Student: The target is a hydrogenase maturation protease from Eubacteriales.

Target sequence: MDNKQRNPAYEIIILGLGNPLMSDDGIGVFVADELKKMEWPPQLLIIEVGTSVFYYLQEISQARHVIAIDAFQAGGNPGCVYRLDIEDVVDCPEQDAHGISLPGIVKLARSTTGFPEAITIYGVEPEKLDFGEGLTFTAKSAVPKLISLLKDDIQKLISYNQG

Starting minibinder: MIRKLKIEDIDFDKPKEIVKSKPELKKKLQEDEELLEIFAELIIYSALRNGEYDVDGDFEELLDKVIEYIKENFFKN

A model of the two together, with the target as the first chain:
């Protein structure tokens, strides 16, 4: 913590994760694209990551807080939105076969710069994960709520006048 | 038909470029076997998540091969 860098280039990095060619697995990329159409302060970086988070190791290592957006099968109804705050990557929930990417990239990033300090994961329960372009109506219907929650988090974390 | 992912199917060009361009990362991957394993897993998961492949019960075997490929090809001049 009291090592190389105390002031990262970004207060928040938003990572849109997933494969847009696999139906609702594209929800993270879709939401990131929608967010990029809005106006944001320079402390926020939004990336449509897709499937290869390690390509963005440099950017992730320069952000205080990671917000990841992805499809997340937790047994709820399709379109259900989940939010998890994780400070330590060892406490990050692991999923079978697919659960290593976010904790792994954060561990790598921290080893170089000491950042990020915290992770928020937004998950949307998918309706369909088979090959197919575009989101189901159900997953797309979750997007306005998700964006509203993201705007609230961004405001709280980027307290420009309050430090 | 979904194919099983083999080391020959993995695109190592971009990961190699990342390591080459970041000497501090290269050093850490050489010094810390756990971090090297994580880096290798991220490469595999990127390939799997593209929807082109499956890794049945052979994940650990593929992981070992990817780690050895990185040691042989990413760290020498």
């Amino acid at each position: 913590m009291d090592n190389k860098q105390r002031n990262p280039a970004y207060e928040i990095i938003i990572l849109g994760l997933g494969n847009p060619l696999m139906s609702d697995d594209g929800i993270g990329v879709f939401v990131a694209d929608e967010l990029k159409k809005m106006e944001w302060p320079p402390q926020l970086l939004i990336i449509e990551v897709g499937t290869s988070v390690f390509y963005y190791l440099q950017e992730i290592s320069q952000a205080r807080h990671v917000i990841a957006i992805d499809a997340f099968q937790a047994g709820g109804n399709p379109g259900c939105v989940y939010r998890l705050d994780i400070e330590d990557v060892v406490d990050c929930p692991e999923q079978d076969a697919h659960g290593i990417s976010l904790p792994g990239i954060v561990k790598l990033a921290r080893s170089t710069t000491g950042f990020p300090e915290a992770i928020t994961i937004y998950g949307v329960e998918p309706e369909k994960l088979d090959f197919g372009e575009g989101l189901t109506f159900t997953a797309k219907s979750a997007v306005p709520k998700l964006i509203s929650l993201l705007k609230d988090d961004i405001q709280k974390l980027i307290s420009y006048n309050q430090g | 038909m979904i194919r099983k992912l083999k080391i020959e199917d993995i695109d190592f060009d971009k990961p190699k470029e990342i390591v080459k361009s970041k000497p501090e990362l290269k050093k850490k991957l050489q010094e810390d076997e756990e971090l090297l394993e994580i880096f290798a897993e991220l490469i595999i998961y990127s390939a799997l998540r593209n929807g082109e492949y499956d890794v049945d019960g052979d994940f650990e075997e593929l992981l070992d091969k990817v780690i050895e490929y990185i040691k042989e090809n990413f760290f020498k001049n």

Tutor: All structures here, and all verdicts on whether binding grows, weakens or holds, are computed rather than measured.

Student: What does R49->I, in the binder's helix 3, do?

Tutor: Predicted affinity decreases. The arginine forms salt bridges with target D25 and D70, touches T51, and hydrogen-bonds through its backbone to N19. The candidate has no reliable placement, but isoleucine cannot pair with acids, which may explain the loss. The starting design remains the current lead.

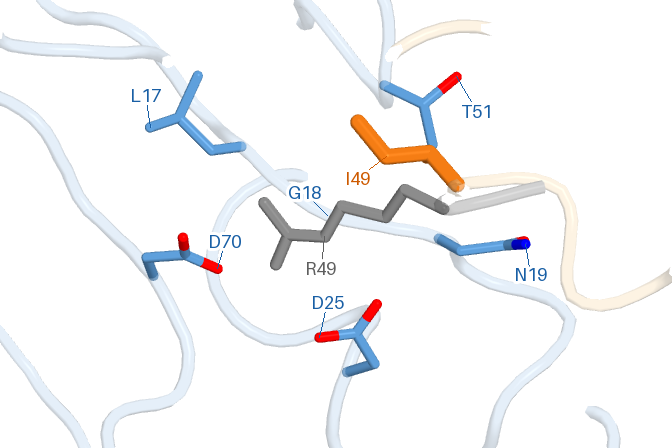
R49->I overlaid on the earlier pose near target N19, D25, T51 and D70, with the old side chain gray, the new one orange and target residues blue. The close-ups each come from a single predicted structure, whose polar contacts are dashed; only those that persist from model to model count as bonds in the text.

Student: What about K22->S, in the loop after helix 1?

Tutor: Predicted affinity rises sharply. The lysine's hydrogen bond to target Q58 goes, and serine finds no lasting partner, while binder E24 now meets target T112. Removing the lysine may let the neighboring helix settle better, though the contacts hardly explain so large a gain. This becomes the current lead.

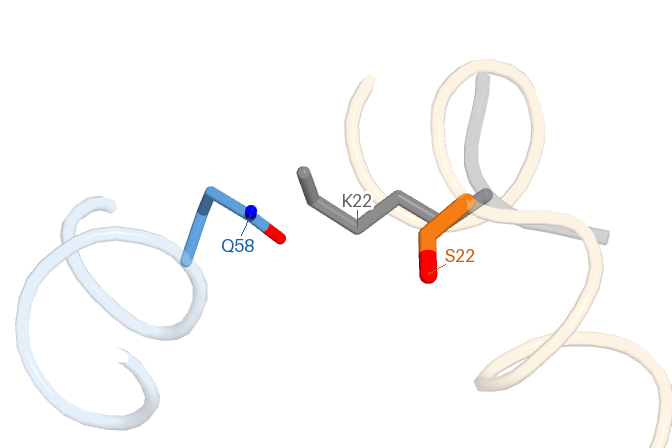
K22->S beside target Q58.

Student: And S21->K in helix 1 with S46->Q in helix 3?

Tutor: The pair is predicted to improve binding. Binder K21 grazes target Q58, where serine had no stable contact. The longer Q46 keeps the hydrogen bond to target T51's backbone and reaches Y55, giving up contact with F54 and a hydrogen bond to S52. Binder F39 gains target F54, binder L25 moves from target L57 to T112, and binder R49 trades target N19 and D25 for a hydrogen bond to S101. Neither swap can be credited alone, and both carry forward.

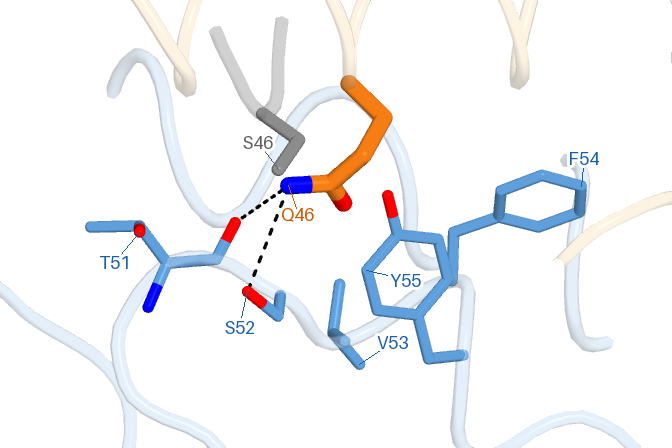
S46->Q among target T51, S52, F54 and Y55.

Student: Suppose K28->F in helix 2 joins L35->F, F39->N and L42->V in helix 3?

Tutor: That candidate is far less likely to bind, by the model. In the current lead, binder L35, F39 and L42 cover a hydrophobic patch including target F54, I105 and L108, while binder K28 meets target S111. No dependable pose emerges afterward. Polar asparagine and shorter valine plausibly cover that patch poorly. The swaps are dropped.

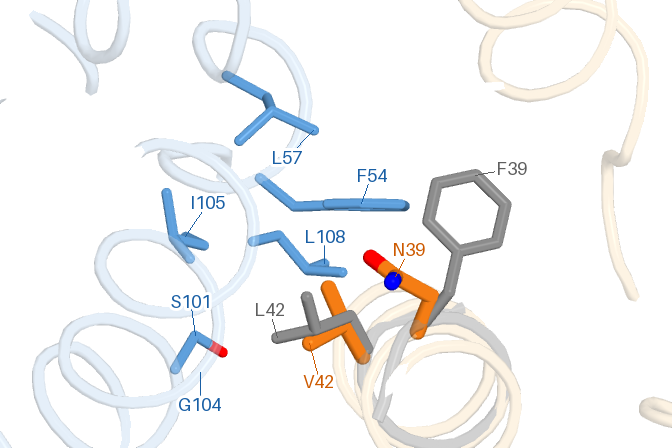
L42->V and F39->N overlaid on the earlier pose near target F54, I105 and L108.

Student: How do K21->I, E24->P, E34->D and I38->S fare?

Tutor: Predicted affinity falls steeply, so the current lead stands. Binder E34 has a salt bridge to target K107, and binder I38 lies against target G104, K107 and L108. The new contacts are uncertain, but aspartate has less reach, serine offers little hydrophobic surface, and proline could disturb helix 2 near target T112.

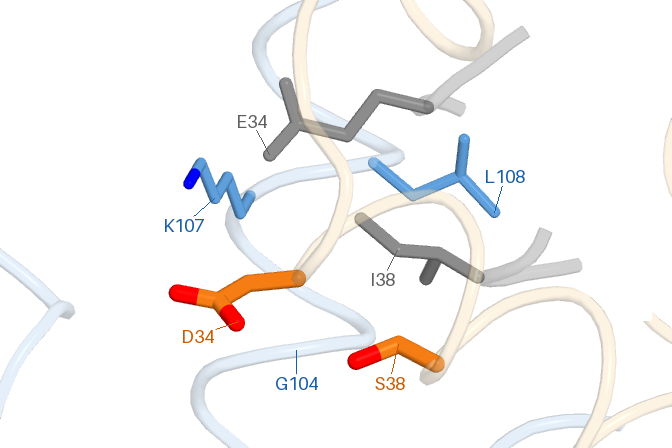
I38->S and E34->D beside target G104, K107 and L108.

Student: What happens with K21->Y, K28->Q, L35->Q and R49->G?

Tutor: They are expected to reduce affinity greatly, and the binder cannot be placed with confidence. Glutamine puts a polar group where binder L35 meets target K107 and L108. Glycine removes the side chain reaching target T51 and S101 and may loosen helix 3. None is kept.

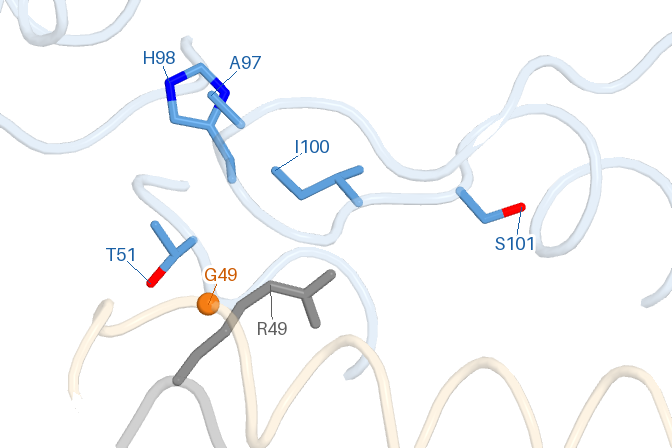
R49->G near target T51, H98 and S101.

Student: And K21->A, E34->R, L42->T and Q46->R?

Tutor: Predicted affinity decreases sharply, with no trustworthy pose. Reversing binder E34's charge probably turns attraction to target K107 into repulsion. Threonine is smaller and more polar than the leucine against target F54 and I105, and arginine may not fit glutamine's place by target T51 and S52. The current lead stays.

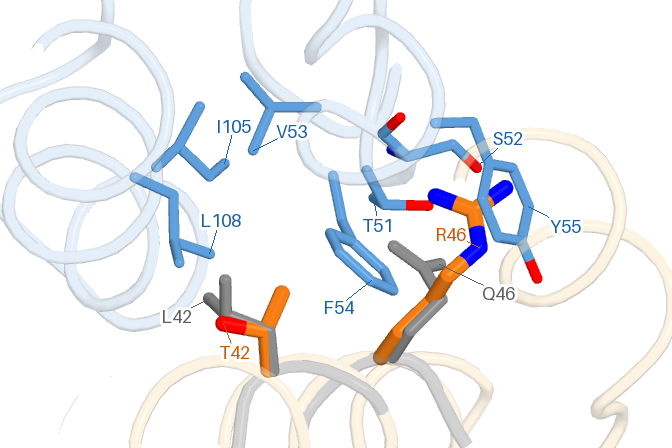
L42->T and Q46->R overlaid on the earlier pose near target T51, S52, F54 and I105.

Student: What about I18->M in helix 1 together with L42->V?

Tutor: This is predicted to impair binding severely. Methionine retains isoleucine's contacts with target F54 and Y55 and adds L57. Valine still touches target F54 and I105 but no longer S101, which also loses its hydrogen bond from binder R49. Leucine's extra reach may matter, although methionine could share the blame. Both swaps are discarded.

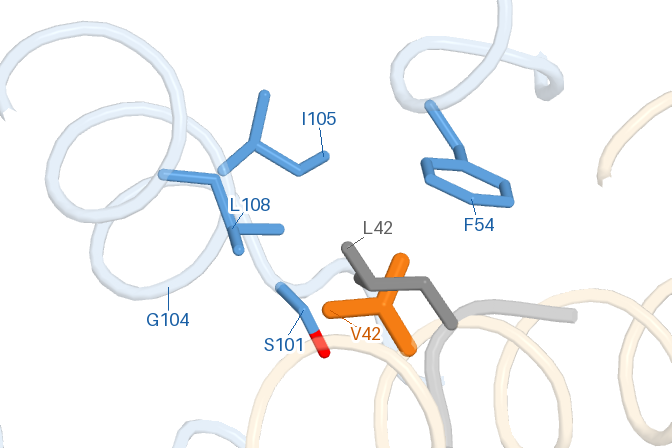
L42->V among target F54, S101 and I105.

Student: What comes of E24->L and L29->Y, both in helix 2?

Tutor: By the model, binding becomes much less likely. Binder E24 rests against target T112, and binder L29 just brushes target L108. Tyrosine might crowd that space or disturb the binder's fold, but without a reliable pose the cause is unclear. The current lead is unchanged.

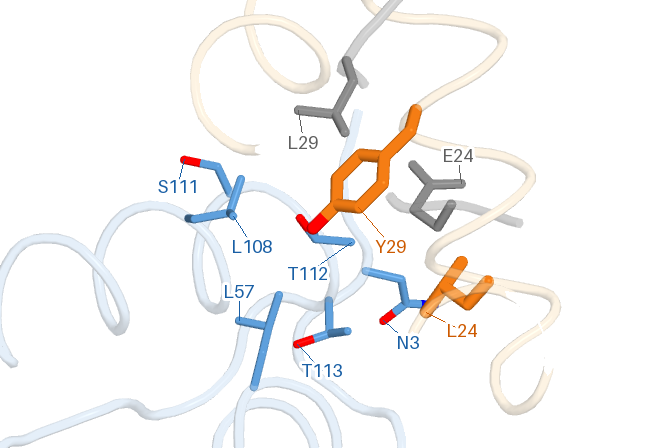
E24->L and L29->Y near target L108, S111 and T112.

Student: How about K28->I with R49->L?

Tutor: Predicted affinity stays about level, and neither is adopted. Isoleucine preserves the contact with target S111, and leucine keeps target T51 while losing the hydrogen bond to S101. So arginine seems replaceable here. The earlier R49->I involved a differently branched side chain and an arginine that still had its salt bridges, either of which could explain the contrast.

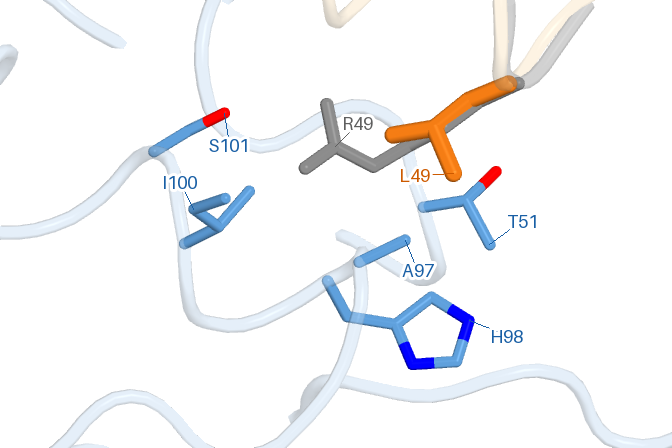
R49->L near target T51, H98 and S101.

Student: What do M1->S, S22->M, E24->Q and N50->D do together?

Tutor: Predicted affinity increases. Unlike serine, the loop methionine lies against target L57 and Q58, and binder I18 also gains L57. In helix 3, D50 hydrogen-bonds to target Y55, which asparagine only skimmed; a carboxylate is a good acceptor for a tyrosine hydroxyl. Binder Q24 keeps target T112, and position 1 has no lasting contact either way. The added hydrophobic cover and hydrogen bond may both help. All four swaps enter the current lead.

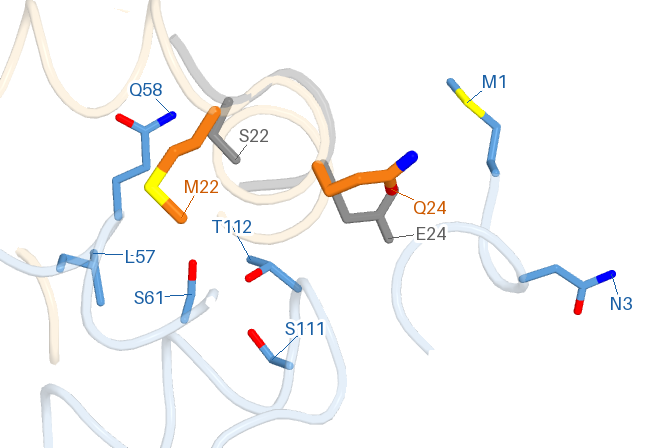
S22->M and E24->Q beside target L57, Q58 and T112.

Student: And I7->L, in the binder's opening loop?

Tutor: There is essentially no change in predicted affinity. Neither side chain holds a contact with the target, and the two are chemically alike. The current lead keeps I7.

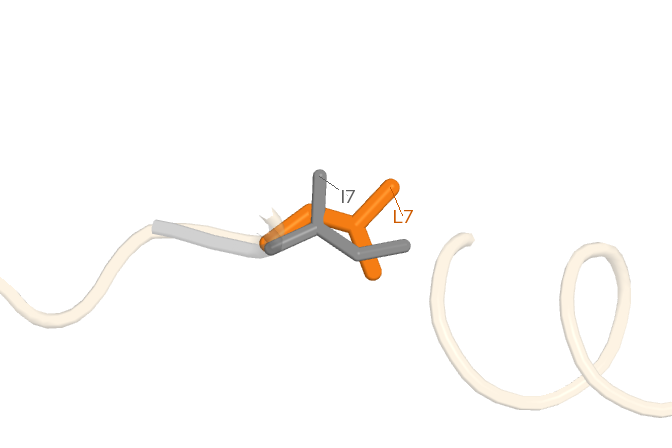
I7->L, with no target residue near enough to draw.

Student: What about L25->Y in helix 2, with I38->W, I43->F and Q46->S in helix 3?

Tutor: Predicted affinity falls a long way, and the binder shifts position. Tyrosine adds target L57 and a hydrogen bond to S61. But tryptophan leaves target K107 and L108 while gaining P103, phenylalanine loses F54, and serine retains only the bond to T51's backbone. Binder I18 and M22 also lose target L57, and binder L42 loses target F54. The larger rings seem to displace the binder, at a cost that new contacts elsewhere do not repay. The candidate is set aside.

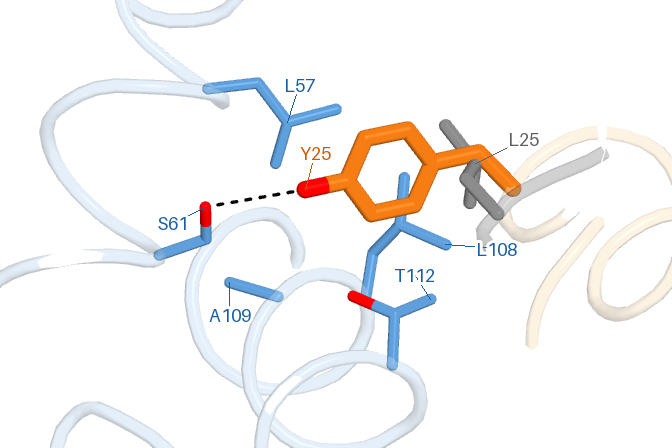
L25->Y among target L57, S61, L108 and T112.

Student: How does I43->V do alone?

Tutor: Predicted binding holds about steady. Valine still reaches target F54, so a slightly smaller hydrophobic residue appears sufficient here. Binder Q24 picks up a hydrogen bond to target N3, with no evident benefit. I43 stays.

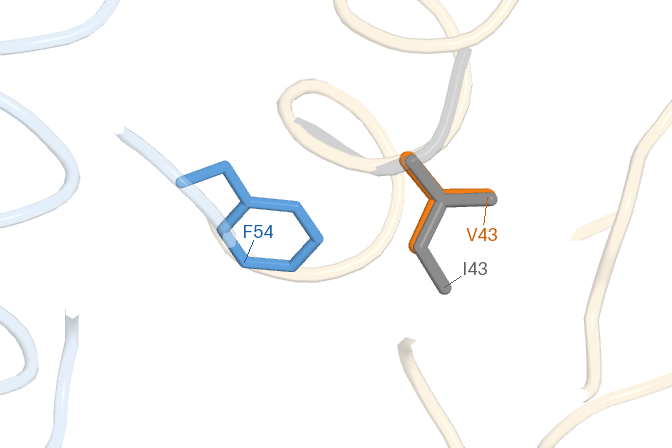
I43->V beside target F54.

Student: And K4->P, in the opening loop?

Tutor: The candidate is about as likely to bind as before, by the model. Neither residue engages the target, and the loop presumably accommodates proline's restricted backbone. The swap is not carried forward.

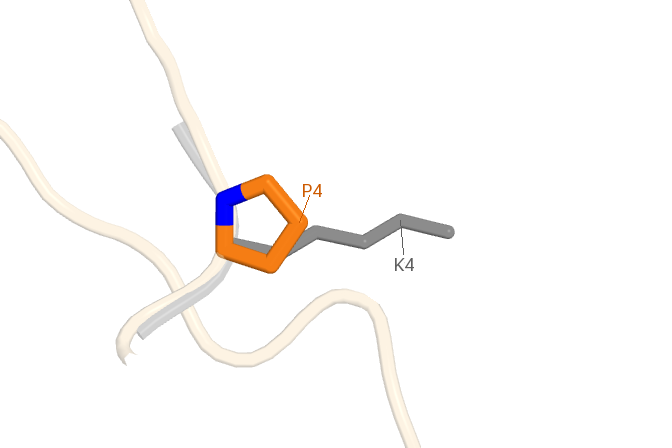
K4->P, with no target residue within drawing range.

Student: What follows from P15->Q in helix 1, plus Y45->W, Q46->L and R49->Y?

Tutor: A large reduction in affinity is expected. Binder position 15 still meets target F54, while position 45 loses a faint touch on target S101. Leucine contacts target F54 but cannot reproduce glutamine's hydrogen bonds to T51 and S52. Tyrosine keeps target T51 and reaches H98, without the bond to S101. Losing these polar links together is a plausible cause. The current lead holds.

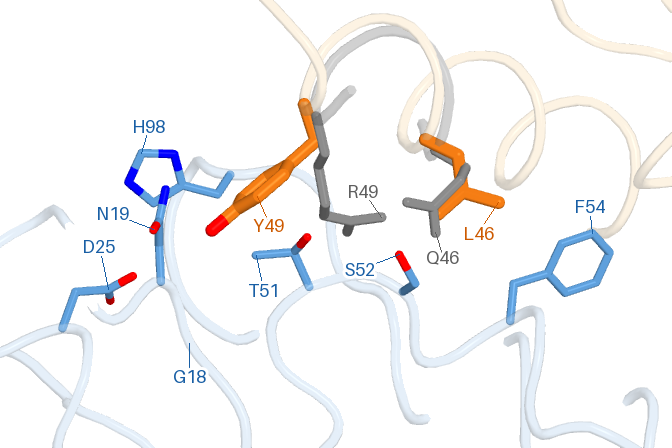
R49->Y and Q46->L near target T51, S52, F54 and H98.

Student: What about I2->K, near the binder's N-terminus?

Tutor: It leaves predicted affinity much the same. This loop position has no stable target contact before or after, which may be why the charge is tolerated. Binder Q24 gains a contact with target N3, but the current lead retains I2.

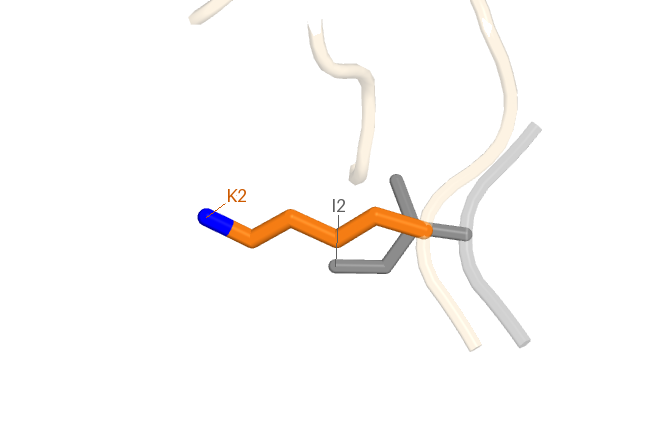
I2->K, with no target residue close enough to show.

Student: And M22->L with L42->V?

Tutor: Predicted affinity decreases greatly. Leucine preserves methionine's contacts with target L57 and Q58, whereas valine again loses S101. Binder Q46 and R49 lose their hydrogen bonds to target S52 and S101, and new contacts from binder K21 to target Q58 and binder Y45 to target G99 do not compensate. The recurrence casts suspicion on L42->V, though it has always had company. Neither swap is kept.

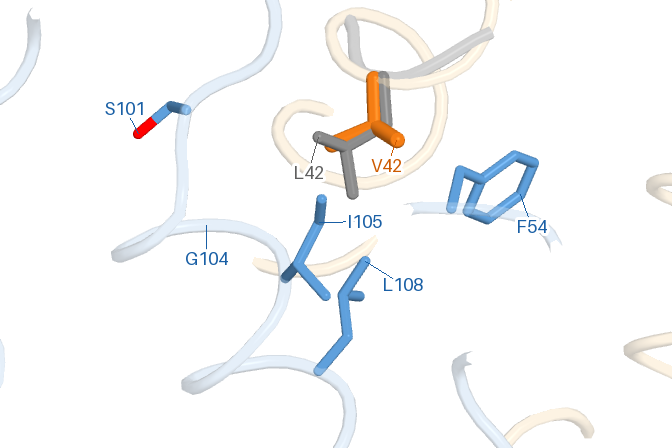
L42->V near target F54, S101, I105 and L108.

Student: How do P15->R, L25->V, L29->R and R49->K fare?

Tutor: They are predicted to impair binding heavily, and no credible pose results. The arginines bring charge and bulk where binder P15 and L29 adjoin hydrophobic target F54 and L108. Valine may fall short of target L108 and T112, and lysine may miss the bond to S101. The current lead stays.

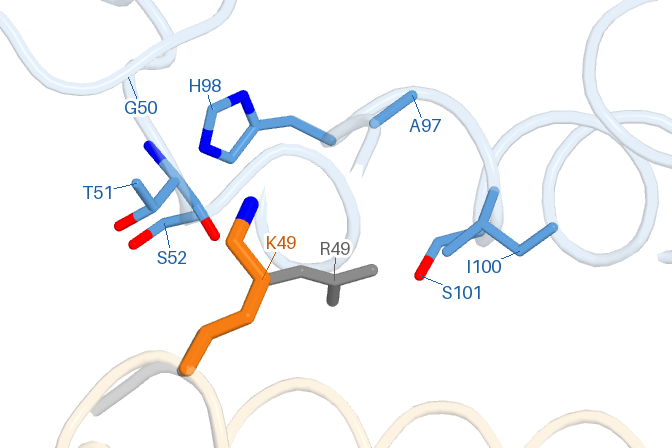
R49->K overlaid on the earlier pose near target T51, H98 and S101.

Student: Which design is best overall?

Tutor: The current lead, which differs from the start by M1->S, S21->K, K22->M, E24->Q, S46->Q and N50->D. Its predicted binding is far better, and its interface is modelled with confidence.

Final sequence: SIRKLKIEDIDFDKPKEIVKKMPQLKKKLQEDEELLEIFAELIIYQALRDGEYDVDGDFEELLDKVIEYIKENFFKN

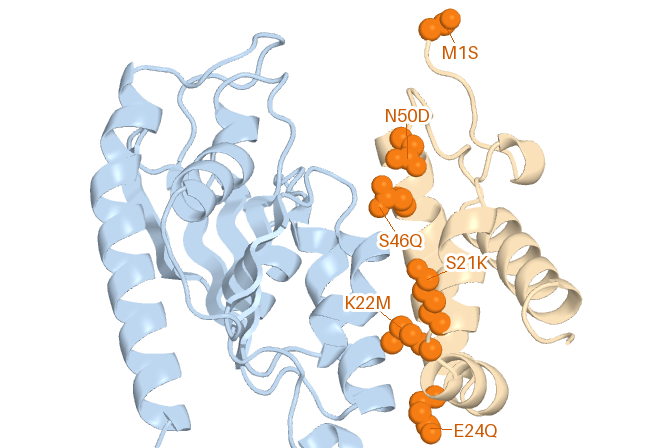
The whole final complex, with the target pale blue, the binder pale orange and side chains that differ from the start as orange spheres.

Student: So what does this target want from a binder?

Tutor: The predictions favor closely fitted hydrophobic cover over target F54, Y55, L57, I105 and L108. Binder P15, I18, M22, L25, L35, I38, F39, L42 and I43 supply it. Position 43 accepts valine, but position 42 appears to need leucine's reach. At position 22, serine and methionine both feature in better designs than the starting lysine.

Around that patch they favor matched polar partners: binder E34 for target K107, binder Q46 for target T51 and S52, and binder D50 for target Y55. Binder R49 bonds to target S101, although leucine is tolerated there alongside K28->I. Single swaps in the opening loop matter little.

The warnings come mostly from combined swaps, so they remain inferences: avoid shortening L42, putting polar or charged groups on the hydrophobic face, crowding it with larger rings, reversing E34's charge, or removing the hydrogen bonds of Q46 and R49 together.